Side-chain substitutions in a minibinder against an HNH endonuclease motif protein

The target, an HNH endonuclease signature motif containing protein from Weeksellaceae: MKTKYIKVSVSEKLISAVSKIFNNRPLLISGDCIEWTLFKDKCGYGMMRSNGKVWRAHIFIYTKFYKKELNGLFVLHKCDNPKCVNPEHLFLGTQKDNNIDKMMKGRSKTGKTSKYRFVCYRKDTGKWRVVRTENGINKNYGQFETELEAWDYVQKNILTKQKQNHESGRE

The starting design, a helical minibinder of 74 residues: SELEEYLEMLDYVGEMNGFSEEERRLTREYFREFARGSGSLRKALIKFLDENFGIRPKDVEELRRELEEWRRQQ

In silico complex, binder last:
């Protein structure tokens, strides 16, 4: 066992670097977290505009601090604090990693158990369902062993036309 | 003063967005620095609201009216 008092908050060097990237926007230190203090979306993620582009703050700081492209990956929080913009608390993950982490930490407010549209978790079975409300009735499209299997079903069978609109190549 | 009016407007916006007292204080301090050296405090406020709160320039007059009504009802 080392020492009792090695619990150190965020270094001043790191705070200064993050502050410069955010053009001195105000931030708060909460334990090891660097917290966004301006506008936040419904999920608690910081929102900002830079050079005419709207960003989620944690994505902005990850991209600029590490000088990396995301290549379709998600920026996730090790600290589970959506306001946190400490780049050392951020990592790249798959959509599966994000959804499982969110589920395990109970962040659903209105009975939602998944970030993915039409996907929900059933505690009694331990499985994931695809459910859509149609004409005021919940229609069950199936059950799946994992959240991503359920989401894959949604993409292929429910959102096919929306998926076409996301593909490049049209002018 | 014009500055004090705008700082009250920012406090109102923060309260509507659920800001803590500390977050409102930091917002006021940041606006003072943001507007320093600006030739127009009004232009600085409009840009500040757009960049940090997503409030469009055309909605600023409505925001001013809301603040005035809020003051009357206290």
């Amino acid at each position: 066992m080392k020492t009792k008092y090695i619990k150190v908050s965020v270094s001043e060097k790191l705070i200064s670097a993050v502050s410069k990237i955010f053009n001195n926007r105000p931030l708060l230190i909460s334990g090891d977290c660097i917290e966004w203090t301006l506008f936040k979306d419904k999920c608690g993620y910081g929102m900002m505009r830079s050079n005419g582009k709207v960003w989620r703050a944690h994505i902005f700081i990850y991209t600029k601090f590490y000088k990396k492209e995301l290549n379709g990956l998600f920026v996730l929080h090790k600290c589970d604090n959506p306001k946190c913009v400490n780049p050392e608390h951020l990592f790249l993950g798959t959509q599966k990693d994000n959804n499982i982490d969110k589920m395990m930490k109970g962040r659903s407010k209105t009975g939602k158990t998944s970030k993915y549209r039409f996907v929900c978790y059933r505690k009694d079975t331990g499985k994931w369902r695809v459910v859509r409300t149609e004409n005021g009735i919940n229609k069950n499209y199936g059950q799946f062993e994992t959240e991503l299997e359920a989401w894959d079903y949604v993409q292929k069978n429910i959102l096919t036309k929306q998926k076409q609109n996301h593909e490049s190549g049209r002018e | 003063s014009e500055l004090e009016e705008y700082l009250e407007m920012l406090d109102y916006v923060g309260e509507m967005n659920g800001f803590s007292e500390e977050e409102r204080r930091l917002t006021r301090e940041y606006f003072r620095e943001f507007a320093r050296g600006s030739g127009s405090l009004r232009k600085a406020l409009i840009k500040f609201l757009d960049e940090n709160f997503g409030i469009r320039p055309k909605d600023v007059e409505e925001l001013r009216r809301e603040l005035e009504e809020w003051r009357r009802q206290q």

The site combined target loops, including N24 to L27 and W36 to K40, with strand residues such as L28 and R49. The binder's second helix lay across target P26, L28 and T37, while its third helix reached target R25, L38 and R49.

All structures and outcomes here came from computational prediction, not measurement, and real binding may differ. Each round was compared with the parent, the best design up to that point.

1. F19Y+G54F changed two binder loop residues: F19 rested against target L38, and G54 had no lasting contact. The predicted effect was positive, and the pair entered the parent. Y19 still touched target L38 and added hydrogen bonds to the backbone of target L38 and K40. F54 settled against target F39, M47, M48, R49 and V54. The new hydroxyl and the newly covered, largely nonpolar surface could both have helped, but their shares could not be separated.

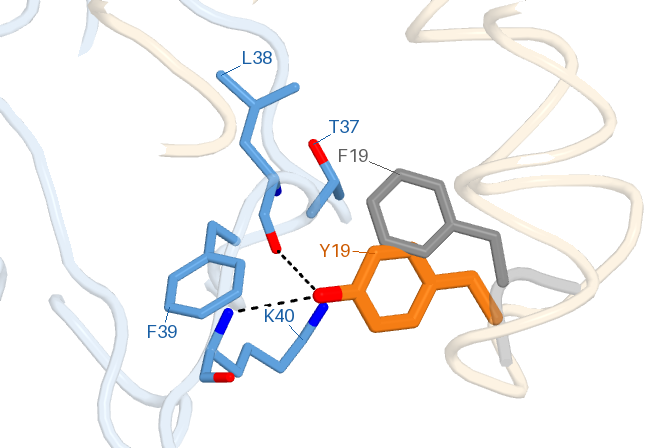
F19Y beside target T37, L38, F39 and K40, with the old side chain in gray, the new one in orange and target residues in blue. These views use one predicted model apiece and draw its polar contacts as dashes; some don't hold up in repeat predictions, and the text doesn't count them.

2. E33R replaced a second-helix glutamate that had no regular partner on the target. This was expected to enhance affinity and was carried forward. R33 hydrogen-bonded to the backbone of target N24, plausibly because arginine offers both reach and donor groups. Binder Y30 exchanged its contact with target N24 for one with L38, while binder Y19 and E51 lost hydrogen bonds to the backbone of target L38 and R49, respectively.

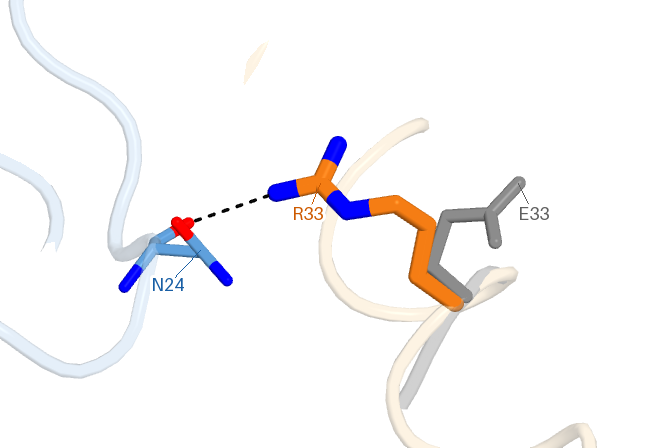
E33R near target N24, with the old binder overlaid on the new pose.

3. I55V shortened a binder loop residue that only grazed target N135. The substitution was predicted to diminish binding. V55 leaned on target I137, and both hydrogen bonds lost in round 2 returned, so the contacts did not explain the result.

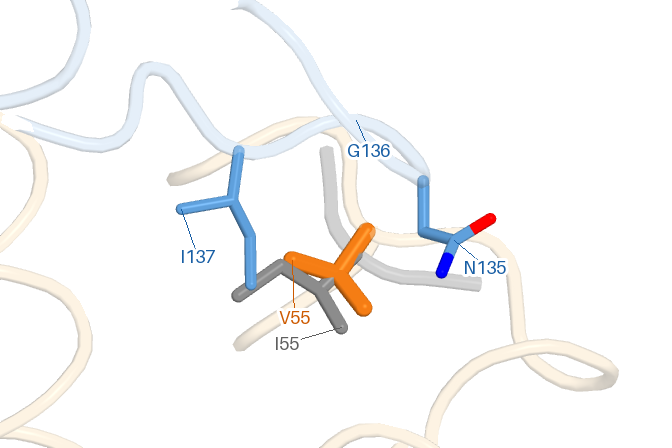
I55V with target N135, G136 and I137.

4. E15R reversed a charge in the first helix, where E15 brushed target N140. The predicted effect was negative. R15 found no stable partner, and the binder moved on the target. An added positive charge may have been unwelcome at a site rich in lysine and arginine.

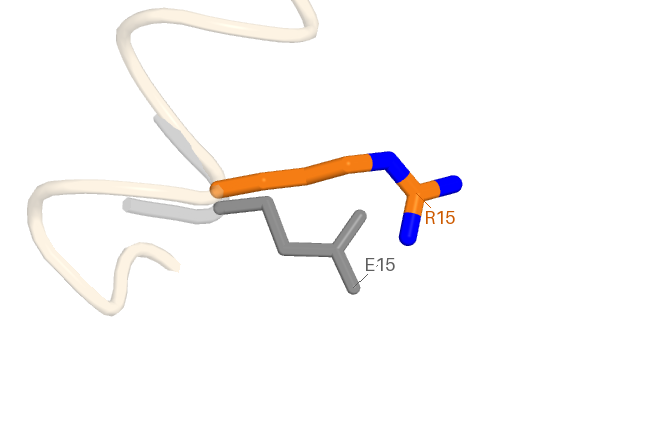
E15R, with no target residue near enough to be drawn.

5. L26M altered the second-helix leucine that nestled against target P26 and L28. Affinity was expected to fall sharply. M26 still reached target P26 but traded L28 for L27 and T37, and binder F53 lost touch with target F39. Branched leucine probably fitted this hydrophobic spot better than a flexible, unbranched chain.

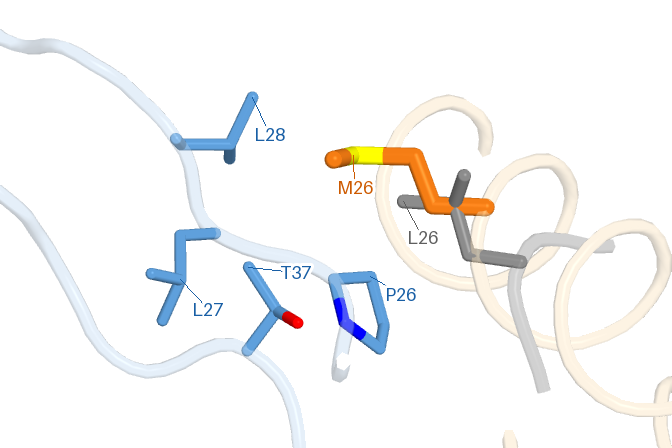
L26M among target P26, L27, L28 and T37.

6. E22P+L26S changed two second-helix residues that both touched target L28, with L26 also meeting target P26. The pair was predicted to diminish binding greatly. The binder could no longer be placed reliably, so no new contacts could be read. Proline can disturb a helix and serine offers little nonpolar surface, and either might have been responsible.

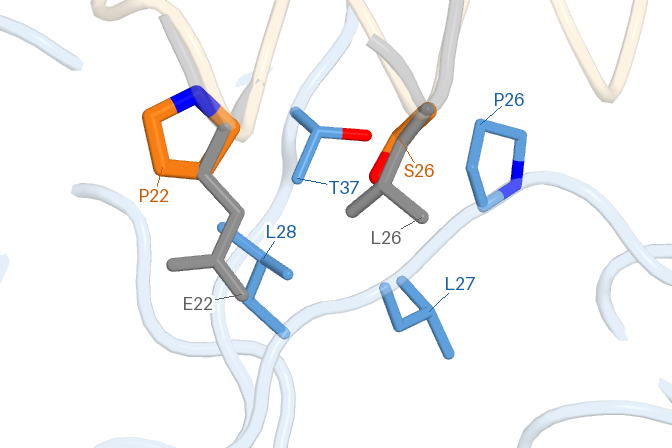
E22P+L26S with target P26, L27, L28 and T37.

7. F54Y added a hydroxyl to the binder ring seated against target F39, M47, M48, R49 and V54. It was expected to reduce affinity. Y54 retained those neighbours and formed hydrogen bonds to the backbone of target M48 and R49. Perhaps these bonds did not repay the cost of taking a hydroxyl out of water.

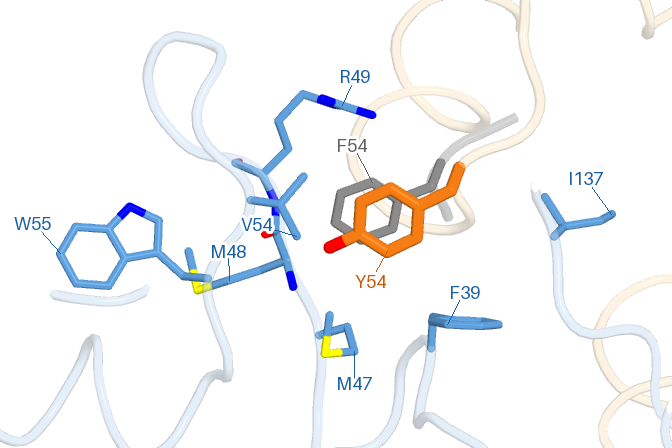
F54Y with target F39, M47, M48, R49 and V54.

8. N52E introduced a charge in the third helix, where N52 hydrogen-bonded to target R25 and touched target L38. It was predicted to boost binding strongly and became part of the parent. E52 formed a salt bridge with target R25, and binder D50 gained a hydrogen bond involving backbone with target R49. A carboxylate likely complemented the positively charged arginine better than a neutral amide had.

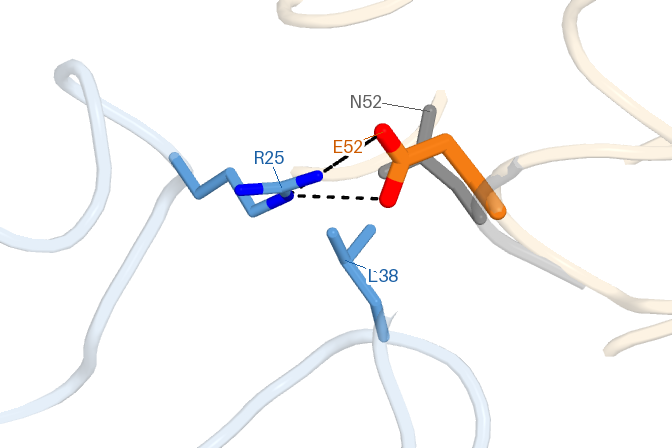
N52E beside target R25 and L38.

9. L26K+F54W replaced the leucine on target P26 and L28 and the phenylalanine on the patch around target M47. The predicted effect was strongly negative. Both new residues kept the old partners, and K26 also reached target T37, but binder Y19 lost target F39 and binder T27 lost target L38. A charge on a hydrophobic surface, an oversized ring, or both may have spoiled the fit.

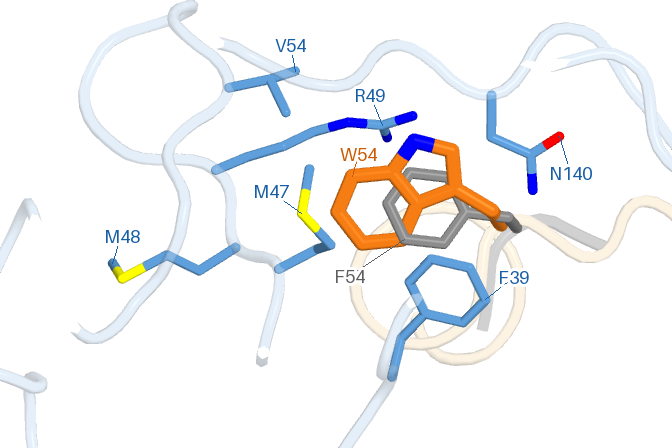
F54W with target F39, M47, M48, R49 and V54, the old binder overlaid on the new pose.

10. E66Y replaced the fourth-helix glutamate that formed a salt bridge with target K139. A large reduction in affinity was expected. Y66 made no persistent contact, and elsewhere binder Y19 slipped off target F39 and K40, and binder L26 off target P26. The charge pair had probably helped hold the binder in position.

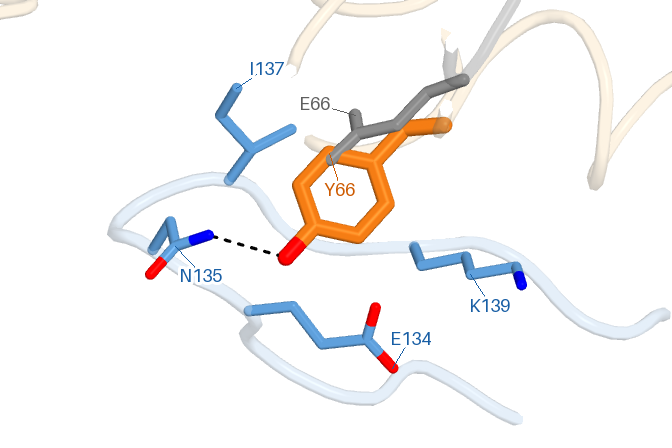
E66Y near target E134, N135, I137 and K139.

11. E15P put proline in the first helix, in place of the glutamate that skimmed target N140. This was predicted to diminish binding. P15 touched target F39, but the binder repositioned, separating its Y19 from that residue and breaking the hydrogen bond from its E62 to target N135. Since arginine had also displaced the binder, E15 may have mattered through its charge or its support of the helix.

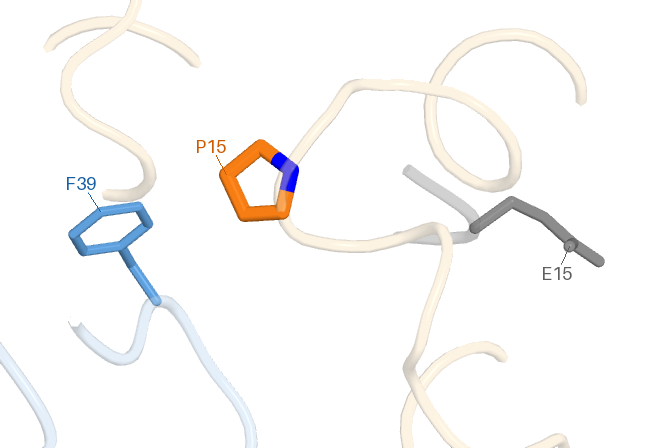
E15P next to target F39, with the old binder overlaid on the new pose.

12. G18D+F54V changed a loop glycine in faint contact with target N140, along with the ring lying on the target M47 patch. The predicted effect was heavily negative. No trustworthy binding arrangement emerged. Valine may have been too small to cover the patch, or the loop may have needed glycine's flexibility; the round could not distinguish these.

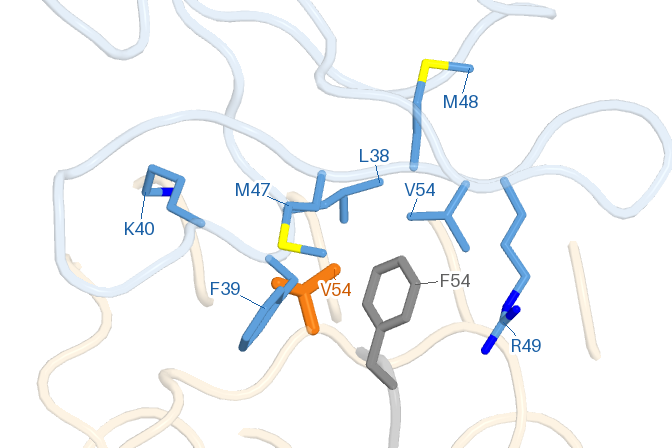
F54V with target F39, M47, M48, R49 and V54, the variant overlaid on the earlier design's pose.

13. M16K changed a first-helix residue whose backbone hydrogen-bonded to the backbone of target N140. Predicted binding stayed about the same, and the parent was retained. K16 had no consistent contact, and binder E62 lost its hydrogen bond to target N135. Both bonds therefore seemed dispensable.

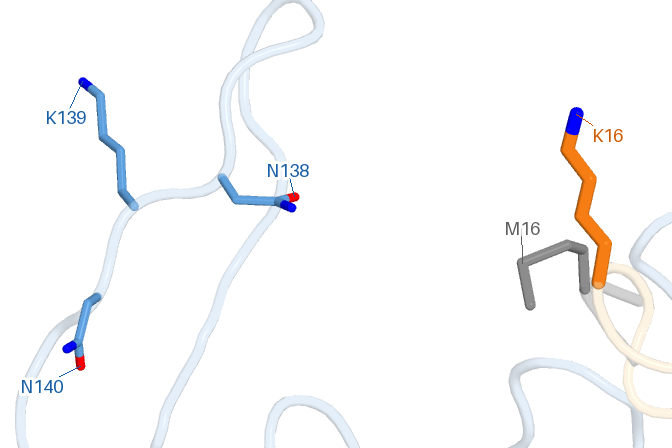
M16K near target N138, K139 and N140.

14. E23Q neutralized the second-helix glutamate that lay against target T37 and formed salt bridges with target K40 and K83. Affinity was expected to drop steeply. Q23 managed only a hydrogen bond to the backbone of target T37. The binder sat differently, with its Y19 leaving target K40 and its E22 leaving target L28. Because glutamine is nearly the same size as glutamate, the missing charge was the likely cause.

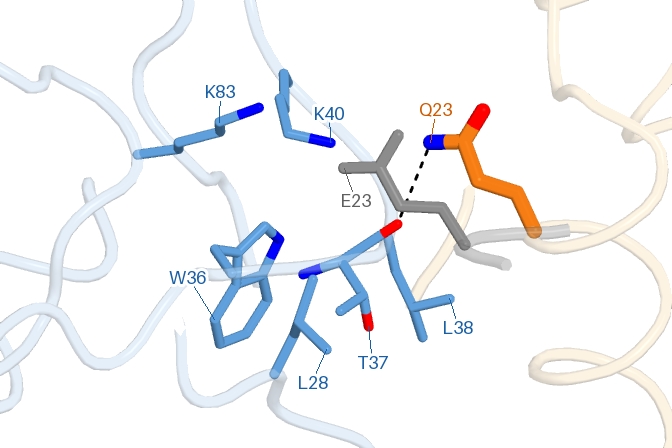
E23Q with target T37, K40 and K83.

15. E51R+E66F replaced two glutamates: E51 in the third helix rested on target R49, and E66 paired with target K139. Together they were predicted to diminish binding severely. R51 hardly reached target R49, F66 found no partner, and the binder moved. Repulsion between the arginines may have contributed, though losing the salt bridge, as in round 10, could have been enough.

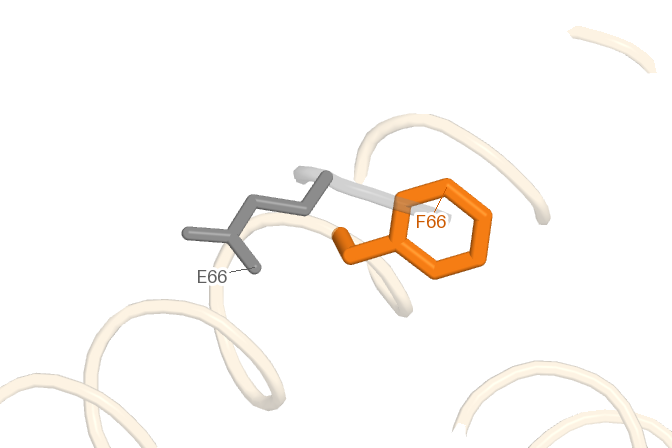
E66F, with the old binder overlaid on the new pose and no target residue near enough to be drawn.

16. E52Q+F53M changed third-helix neighbours: E52 formed the salt bridge with target R25, and F53 covered target L38 and F39. The pair was expected to reduce affinity greatly. Q52 held target R25 by a hydrogen bond only, M53 scarcely met target F39, and the binder changed position. The result agreed with the preference for charge in round 8, but the lost aromatic ring may also have counted.

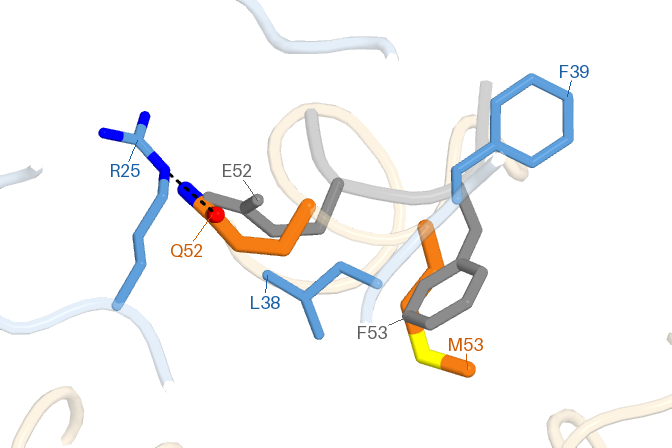
E52Q+F53M with target R25, L38 and F39.

The best design was the parent from round 8, carrying F19Y+E33R+N52E+G54F: SELEEYLEMLDYVGEMNGYSEEERRLTREYFRRFARGSGSLRKALIKFLDEEFFIRPKDVEELRRELEEWRRQQ

It had a confidently modelled interface and was predicted to bind far better than the starting design.

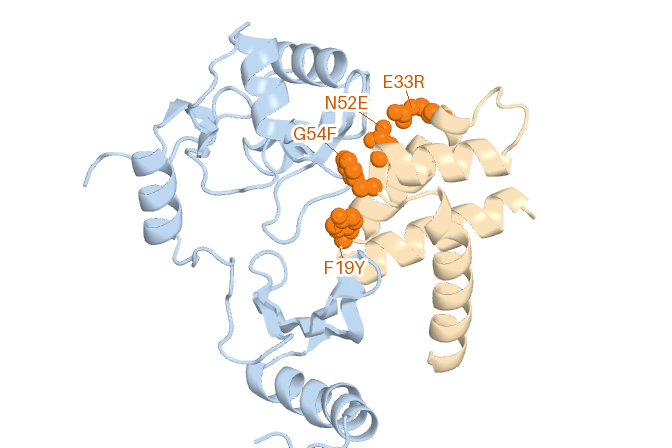
The final complex, with the target in pale blue, the binder in pale orange and side chains that differ from the start as orange spheres.

The predictions favored a binder that met this target's positive charges with acids. The clearest cases were binder E23 at target K40 and K83, binder E52 at target R25, and binder E66 at target K139. Binder D50 also paired with target R49, though it was never varied.

They also favored closely fitted nonpolar side chains: leucine at binder position 26 for target P26 and L28, and phenylalanine at 54 for the patch around target M47. Binder F53 covered target L38 and F39 but was never tested alone. Around these, binder Y19 and R33 supplied hydrogen bonds to the target backbone, and position 16 tolerated lysine.

The changes to avoid, by these predictions, were neutralizing the salt-bridging glutamates, replacing binder E15 with arginine or proline, shortening binder I55, and swapping L26 or F54 even for similar residues. Extra contacts alone did not ensure better predicted binding.